# Nanobody swaps against a DUF1476 protein

The target is a DUF1476 domain-containing protein from Rhodospirillaceae.

Target sequence: MSNVFDDRKKAFEAKYQHDEEQRFRLVSHRNHLFGLWAAEALGLTGADAETYARGVVEVELTARGEDAVIGRVLGDLAARGIDIGEGRLRIKLEKCQGQAEARERAHPREPF

Starting nanobody, numbered sequentially along the chain: EVQLVESGGGLVQPGGSLRLSCAASGRTSSIEVMAWFRQAPGQEREFVAGILVKFGANLYADSVRGRFTNSRDNSKNTLYLQMNSLRAEDTAVYYCAASRTFTILGIRRASSYDYWGQGTLVTVSS

Predicted complex (target, then binder):
Amino acid sequence: MSNVFDDRKKAFEAKYQHDEEQRFRLVSHRNHLFGLWAAEALGLTGADAETYARGVVEVELTARGEDAVIGRVLGDLAARGIDIGEGRLRIKLEKCQGQAEARERAHPREPF
Amino acid sequence: EVQLVESGGGLVQPGGSLRLSCAASGRTSSIEVMAWFRQAPGQEREFVAGILVKFGANLYADSVRGRFTNSRDNSKNTLYLQMNSLRAEDTAVYYCAASRTFTILGIRRASSYDYWGQGTLVTVSS
């Protein structure tokens, strides 16, 4: 069963799986931060803000990506007459990405 | 290790409701995602609902969206599935599952889950 080529393939696949899991953990954290910021822009506070942010995270779980997350928030802002366009939302999402990355570095998960 | 124990299954008429519980014990602090799967006779396990533990964010299979509600009580380490408007096709053994990791597509895949309960039978029949 095991040989040099099989061992290299297994190692590559394990690293790729680990990297994908870390990426999705970061994306979920990023979307939660982005949702909290958007909730504030929408005038939501406390439990209502948390509920909104949870909904933003849930958008990504349907495997729709950044465009779906941006579209949801853009639509909600537009419905409230809040003039924050797609370009500014993408910049904010990028900042939330950086915040999520910094947070994960400060609180690394324990290994298996 | 993590142990999962399901309860709340039973016989119910179409249109009825049941609430399933999944009690988690052991080293639960590292669990990132919990989910419900179901398996009807002769079928593979089918994703029903999942939850990201940290954020409480839920994902539902299209066949149950609007009828089933997934929720978690952090203080009791218990996942609940409220099943309303039950139909004959919901008849299955329902399994609770948990994983220490996830990918967005992997939430729906049984092979992504490390821990499983023994299941609880739900029968919807008149």

All structures and changes in binding described here are computed predictions, not measurements.

## CDR3 and CDR1 at the target's helices and tail

I104P, compared with the parent (the best design so far, here the starting nanobody), is predicted to roughly preserve affinity. I104 in CDR3 lies against target F24, E60 and L61, whereas proline reaches only F24. The narrower contact has no clear cost, perhaps because F24 is still covered or because proline's rigidity compensates. The swap is not kept.

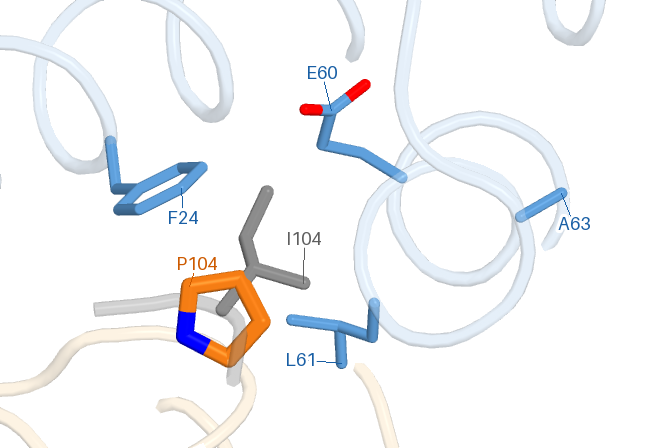
I104P beside target F24, E60 and L61, with the old side chain in gray, the new one in orange and target residues in blue. In every panel, a dashed line is a polar contact in that particular model; the text follows the consensus of the predictions, so the two can differ.

The E32Q mutant shows greatly reduced predicted binding. In the parent, E32 of CDR1 rests against target R109, near the end of the target chain, and forms a salt bridge with it. Glutamine has nearly the same shape but no charge, and the mutant cannot be placed reliably on the target. The charge therefore seems to be what matters, and E32 stays.

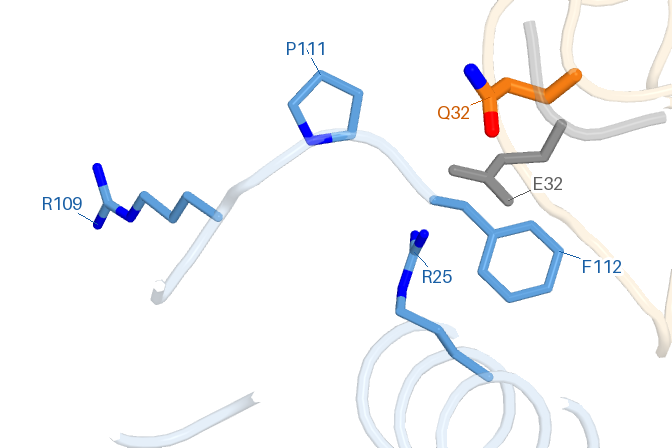
E32Q with target R25, R109, P111 and F112.

For F102Y, the prediction is a gain in affinity. F102 in CDR3 leans on target F24, while the tyrosine makes a hydrogen bond to target S28, one helical turn along. Elsewhere, binder R100 loses its contact with target F112. The likely benefit is a hydroxyl that can reach a polar partner without giving up the aromatic ring. This mutant becomes the parent.

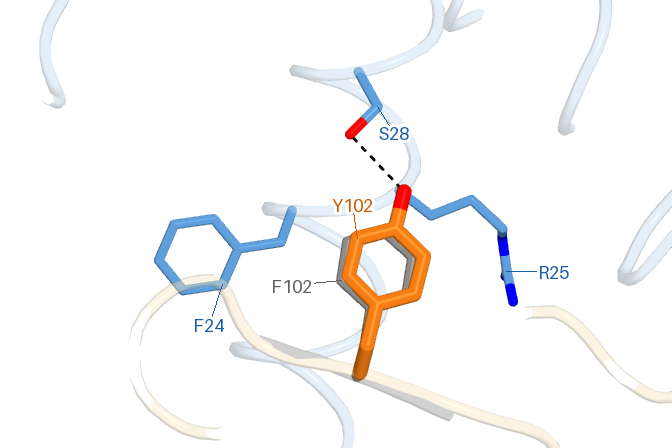
F102Y with target F24, R25 and S28.

Y102K, compared with this new parent, is predicted to reduce affinity sharply. The swap removes the side chain that bonds to target S28, and no dependable bound structure emerges. A flexible lysine is probably a poor substitute for a flat ring, and its positive charge may be unwelcome near target R25. Y102 is retained.

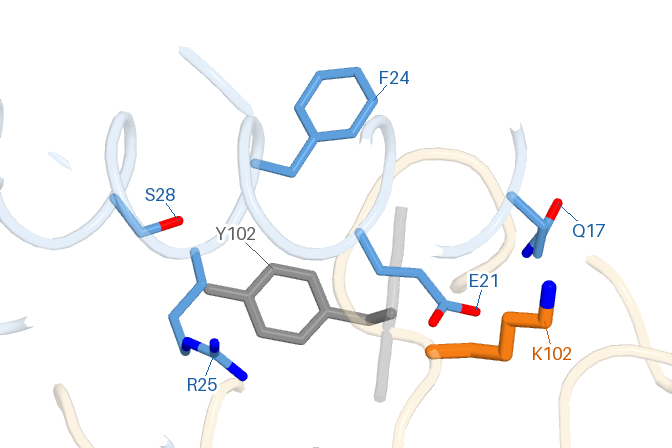
Y102K laid onto the parent's pose, with target E21, F24, R25 and S28.

## CDR2 and neighboring loops on the helical face

The L52F mutant binds far more weakly in the model. L52 in CDR2 meets target L61 in a hydrophobic contact between leucines. With phenylalanine, the binder's position is too uncertain for contacts to be read. One plausible explanation is that the space suits leucine and cannot take a larger, rigid ring. The parent keeps L52.

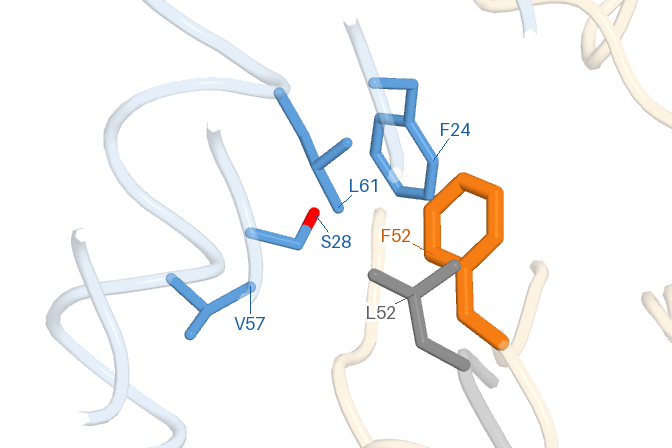
L52F with target F24, S28, V57 and L61.

For S29W+T101N+I107S, the prediction is a large loss of affinity. In the parent, S29 of CDR1 touches target P111 and I107 of CDR3 grazes target L61; neither replacement holds a consistent contact. N101 in CDR3 still sits against target E21 but lacks the hydrogen bond that threonine makes to it.

Unchanged CDR3 residues are affected too: Y102 loses its bond to target S28, T103 leaves target F24, and I104 leaves target E60. This suggests that the loop as a whole sits less well, though no single swap can be blamed. None is carried forward.

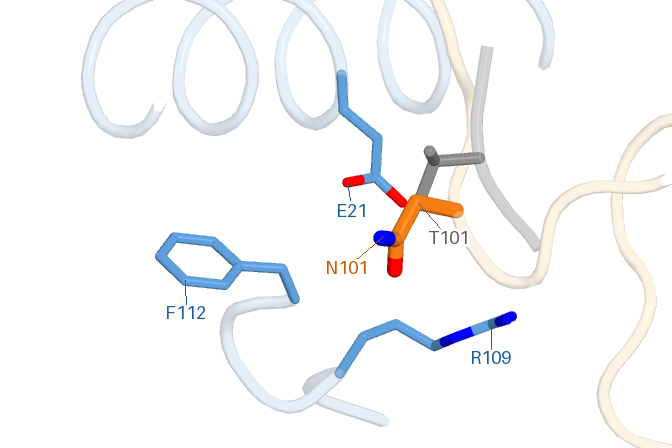
T101N with target E21, R109 and F112.

F55E, set against the parent, is predicted to lower affinity severely. The ring of F55 in CDR2 lies along target S28, H29 and H32, and the glutamate mutant has no well-defined binding mode. Glutamate offers much less surface for packing and is costly to take out of water, either of which could explain the result. The swap is dropped.

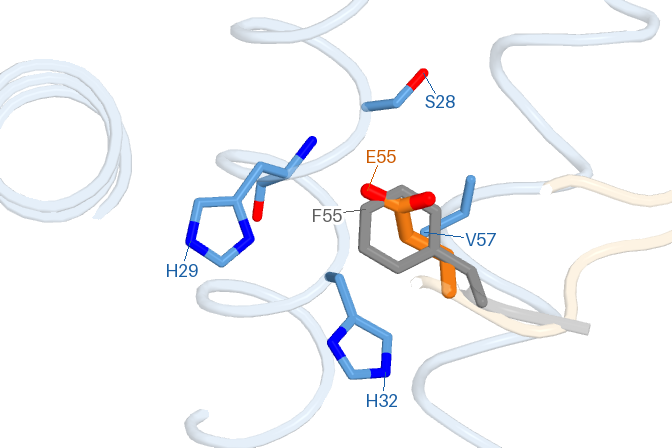
F55E with target S28, H29, H32 and V57.

## Around target E58 and the R64 loop

The L105M mutant shows essentially unchanged predicted binding. L105 in CDR3 only brushes target R64, while the longer methionine settles against it, and binder L59 picks up a contact with target T62. The added packing brings no clear benefit, possibly because an arginine in a loop is too mobile to offer a firm surface. L105 stays.

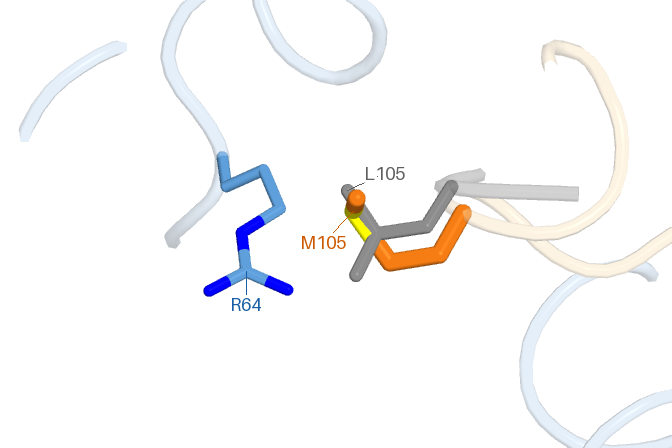
L105M with target R64.

For F55Y+N58T+I104L, the prediction is improved affinity. In CDR2, Y55 keeps the ring's contacts with target S28, H29 and H32 and extends to target V57. It also hydrogen bonds to the backbone of target H29, while its own backbone bonds to target R54. T58 preserves the bond from the binder's backbone to target E58 and adds one from its hydroxyl, a good donor for a carboxylate.

In CDR3, L104 holds target F24 and L61 but gives up target E60 and R64, which isoleucine touches in this parent. Binder T103 also moves off target F24. The new CDR2 hydrogen bonds are a plausible source of the gain, but the swaps are not tested separately. The combined mutant becomes the parent.

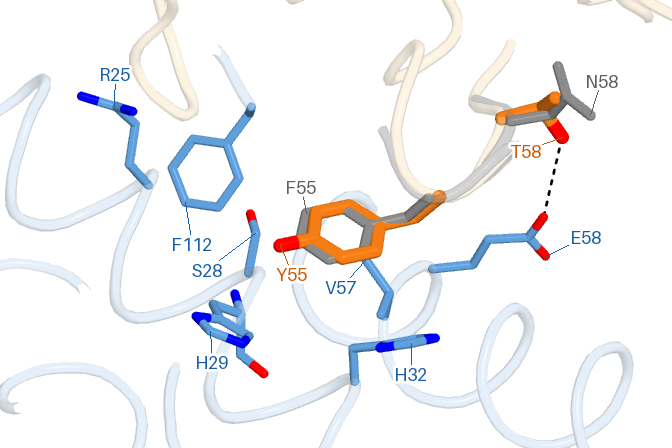
F55Y+N58T with target S28, H29, H32, V57 and E58.

S30N+Y55H+T58S, compared with that parent, is predicted to reduce affinity greatly. S30 in CDR1 has no regular partner on the target, whereas Y55 covers the patch around target H29 and T58 bonds to target E58. The mutant gives no trustworthy complex to inspect. Histidine's smaller, more polar ring and serine's lack of a methyl group may loosen CDR2, although an effect of N30 cannot be excluded. The parent stands.

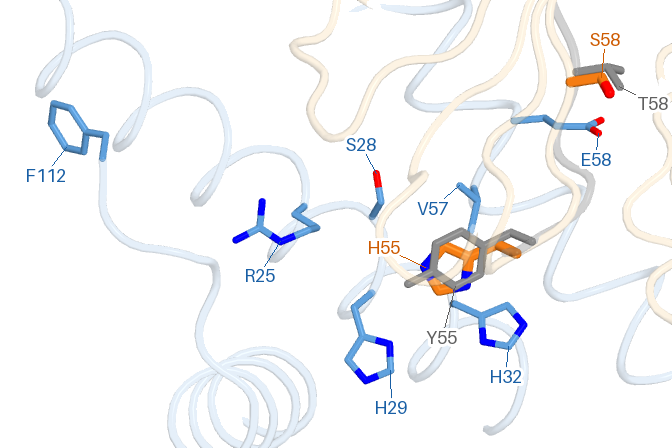
Y55H+T58S with target S28, H29, H32, V57 and E58.

## The CDR3 flank and CDR1

The A110L mutant shows about the same computed binding as the parent. Neither alanine nor leucine at this CDR3 position makes lasting contact with the target, so the extra hydrophobic bulk presumably has nothing to act on. A110 is retained.

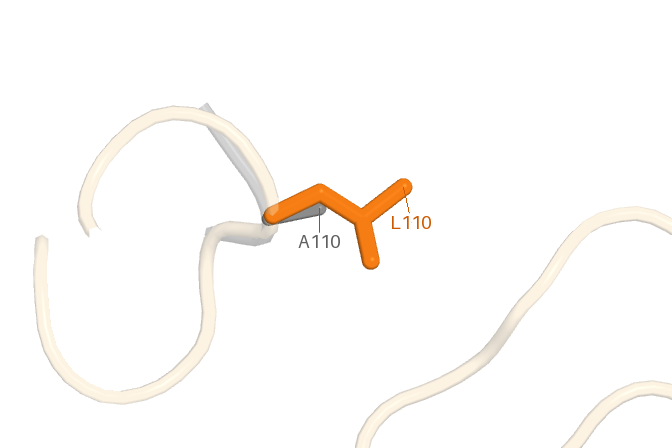
A110L, with no target residue near enough to draw.

For E32Q, now made in the current parent, the prediction is a large drop in affinity. Here binder E32 forms its salt bridge with target R25, where the starting design uses target R109. Glutamine again leaves the bound arrangement unresolved. The same result in both backgrounds supports the idea that the target's arginines call for a negative charge at this spot. E32 stays.

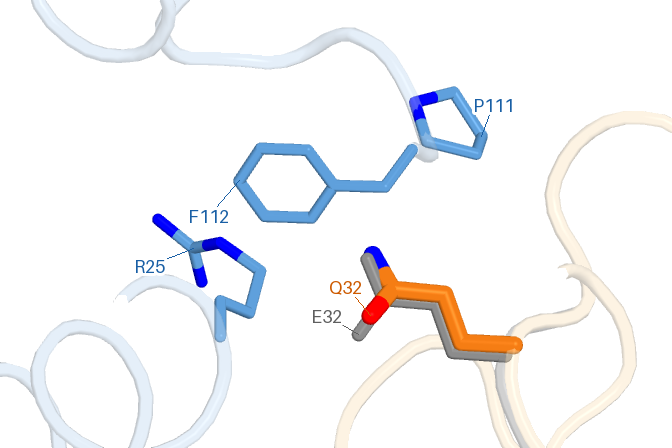
E32Q with target R25, P111 and F112.

## In and around the target's F24 and L61 patch

L104Y, compared with the parent, is predicted to enhance affinity. Tyrosine keeps the leucine's hydrophobic contacts with target F24 and L61, reaches target R64, and hydrogen bonds to the backbone of target T62. It seems well matched to a site where a nonpolar patch borders accessible backbone at the end of a helix: the ring covers the patch and the hydroxyl meets the backbone. The swap is carried forward into a new parent.

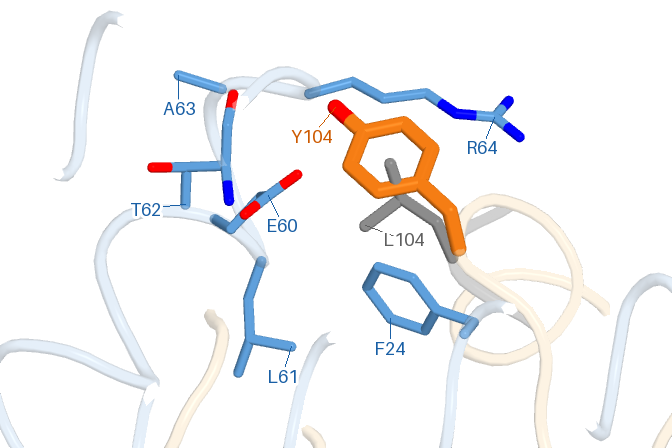
L104Y with target F24, L61, T62 and R64.

The V33I mutant shows little change in predicted binding. Although it is next to binder E32 in CDR1, neither valine nor isoleucine engages the target in a sustained way. Binder Y55 loses its contact with target V57, with no evident penalty. The parent keeps V33.

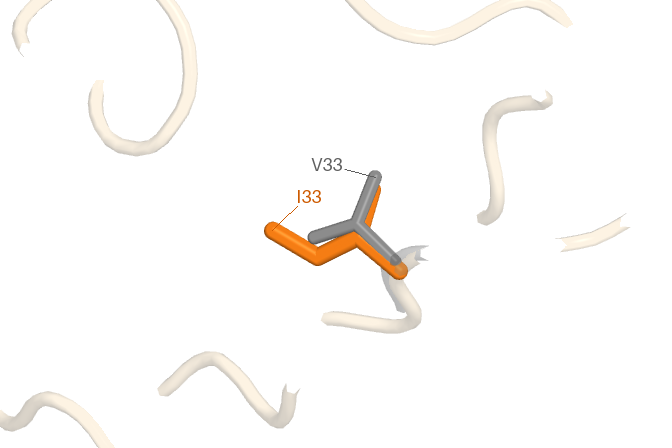
V33I, with no target residue near enough to draw.

For Y104W, the prediction is no real change in affinity. Tryptophan covers target F24, L61 and R64 as tyrosine does, and trades the hydrogen bond to the backbone of target T62 for bonds to the backbone of target E60 and L61. Both side chains combine an aromatic surface with a hydrogen bond donor, which may be why they fare alike. Y104 stays.

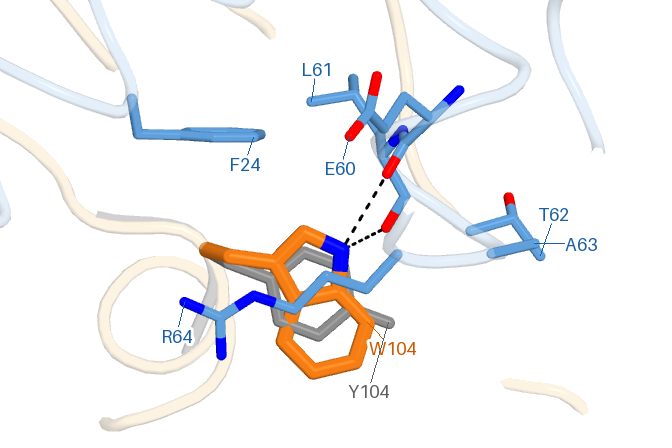
Y104W with target F24, E60, L61, T62 and R64.

Y102R, relative to the parent, is predicted to cut affinity steeply. In this parent, binder Y102 both rests on target F24 and bonds to target S28, while the arginine mutant finds no convincing placement. Like lysine, arginine removes the aromatic ring and brings a positive charge near target R25. These mutants cannot tell us which effect matters more. Y102 is kept.

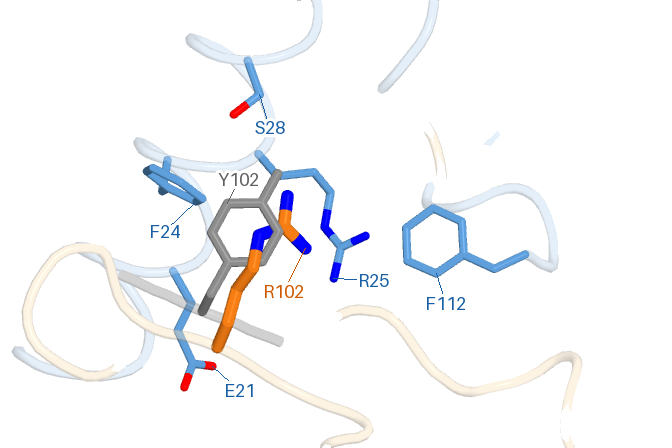
Y102R with target E21, F24, R25 and S28.

## The whole interface

The best design overall carries F55Y+N58T+F102Y+I104Y and is predicted to bind far better than the starting nanobody, with a confidently modelled interface.

Final sequence: EVQLVESGGGLVQPGGSLRLSCAASGRTSSIEVMAWFRQAPGQEREFVAGILVKYGATLYADSVRGRFTNSRDNSKNTLYLQMNSLRAEDTAVYYCAASRTYTYLGIRRASSYDYWGQGTLVTVSS

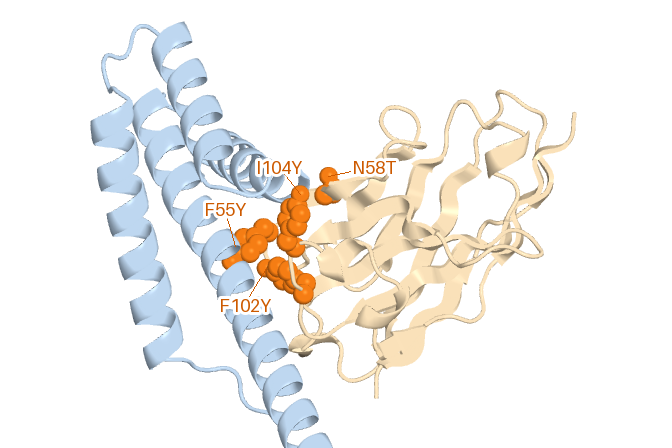
The final complex, with the target in pale blue, the binder in pale orange and side chains that differ from the start as orange spheres.

## What the target wants from a binder

The predictions favor aromatic side chains that can also donate a hydrogen bond in CDR3. Binder Y102 spans target F24 and S28, and Y104 links the target's F24 and L61 patch to nearby backbone. Each tyrosine improves predicted binding as a single swap. Position 104 is the more forgiving among the swaps tried: tryptophan matches tyrosine, and proline matches isoleucine in the starting background. Around them, binder T101 and T103 lie against target E21, and R108 bonds to the backbone of target L61.

In CDR2, the predictions favor leucine at 52 against target L61, a phenylalanine or tyrosine ring at 55 against target S28 and H32, and hydrogen bonding from 58 to target E58. Y55 and T58 are supported only as part of a combined mutant, and the hydrogen bonds of Y55 do not persist in the final model. In CDR1, they favor a negative charge at 32, where glutamate pairs with target R25 and R109 in the final design.

The binder changes to avoid, on these predictions, are neutralizing E32, placing a positive charge at 102, putting glutamate at 55 and enlarging L52 to phenylalanine. Hydrophobic swaps at the peripheral positions 33, 105 and 110 leave computed binding about where it is.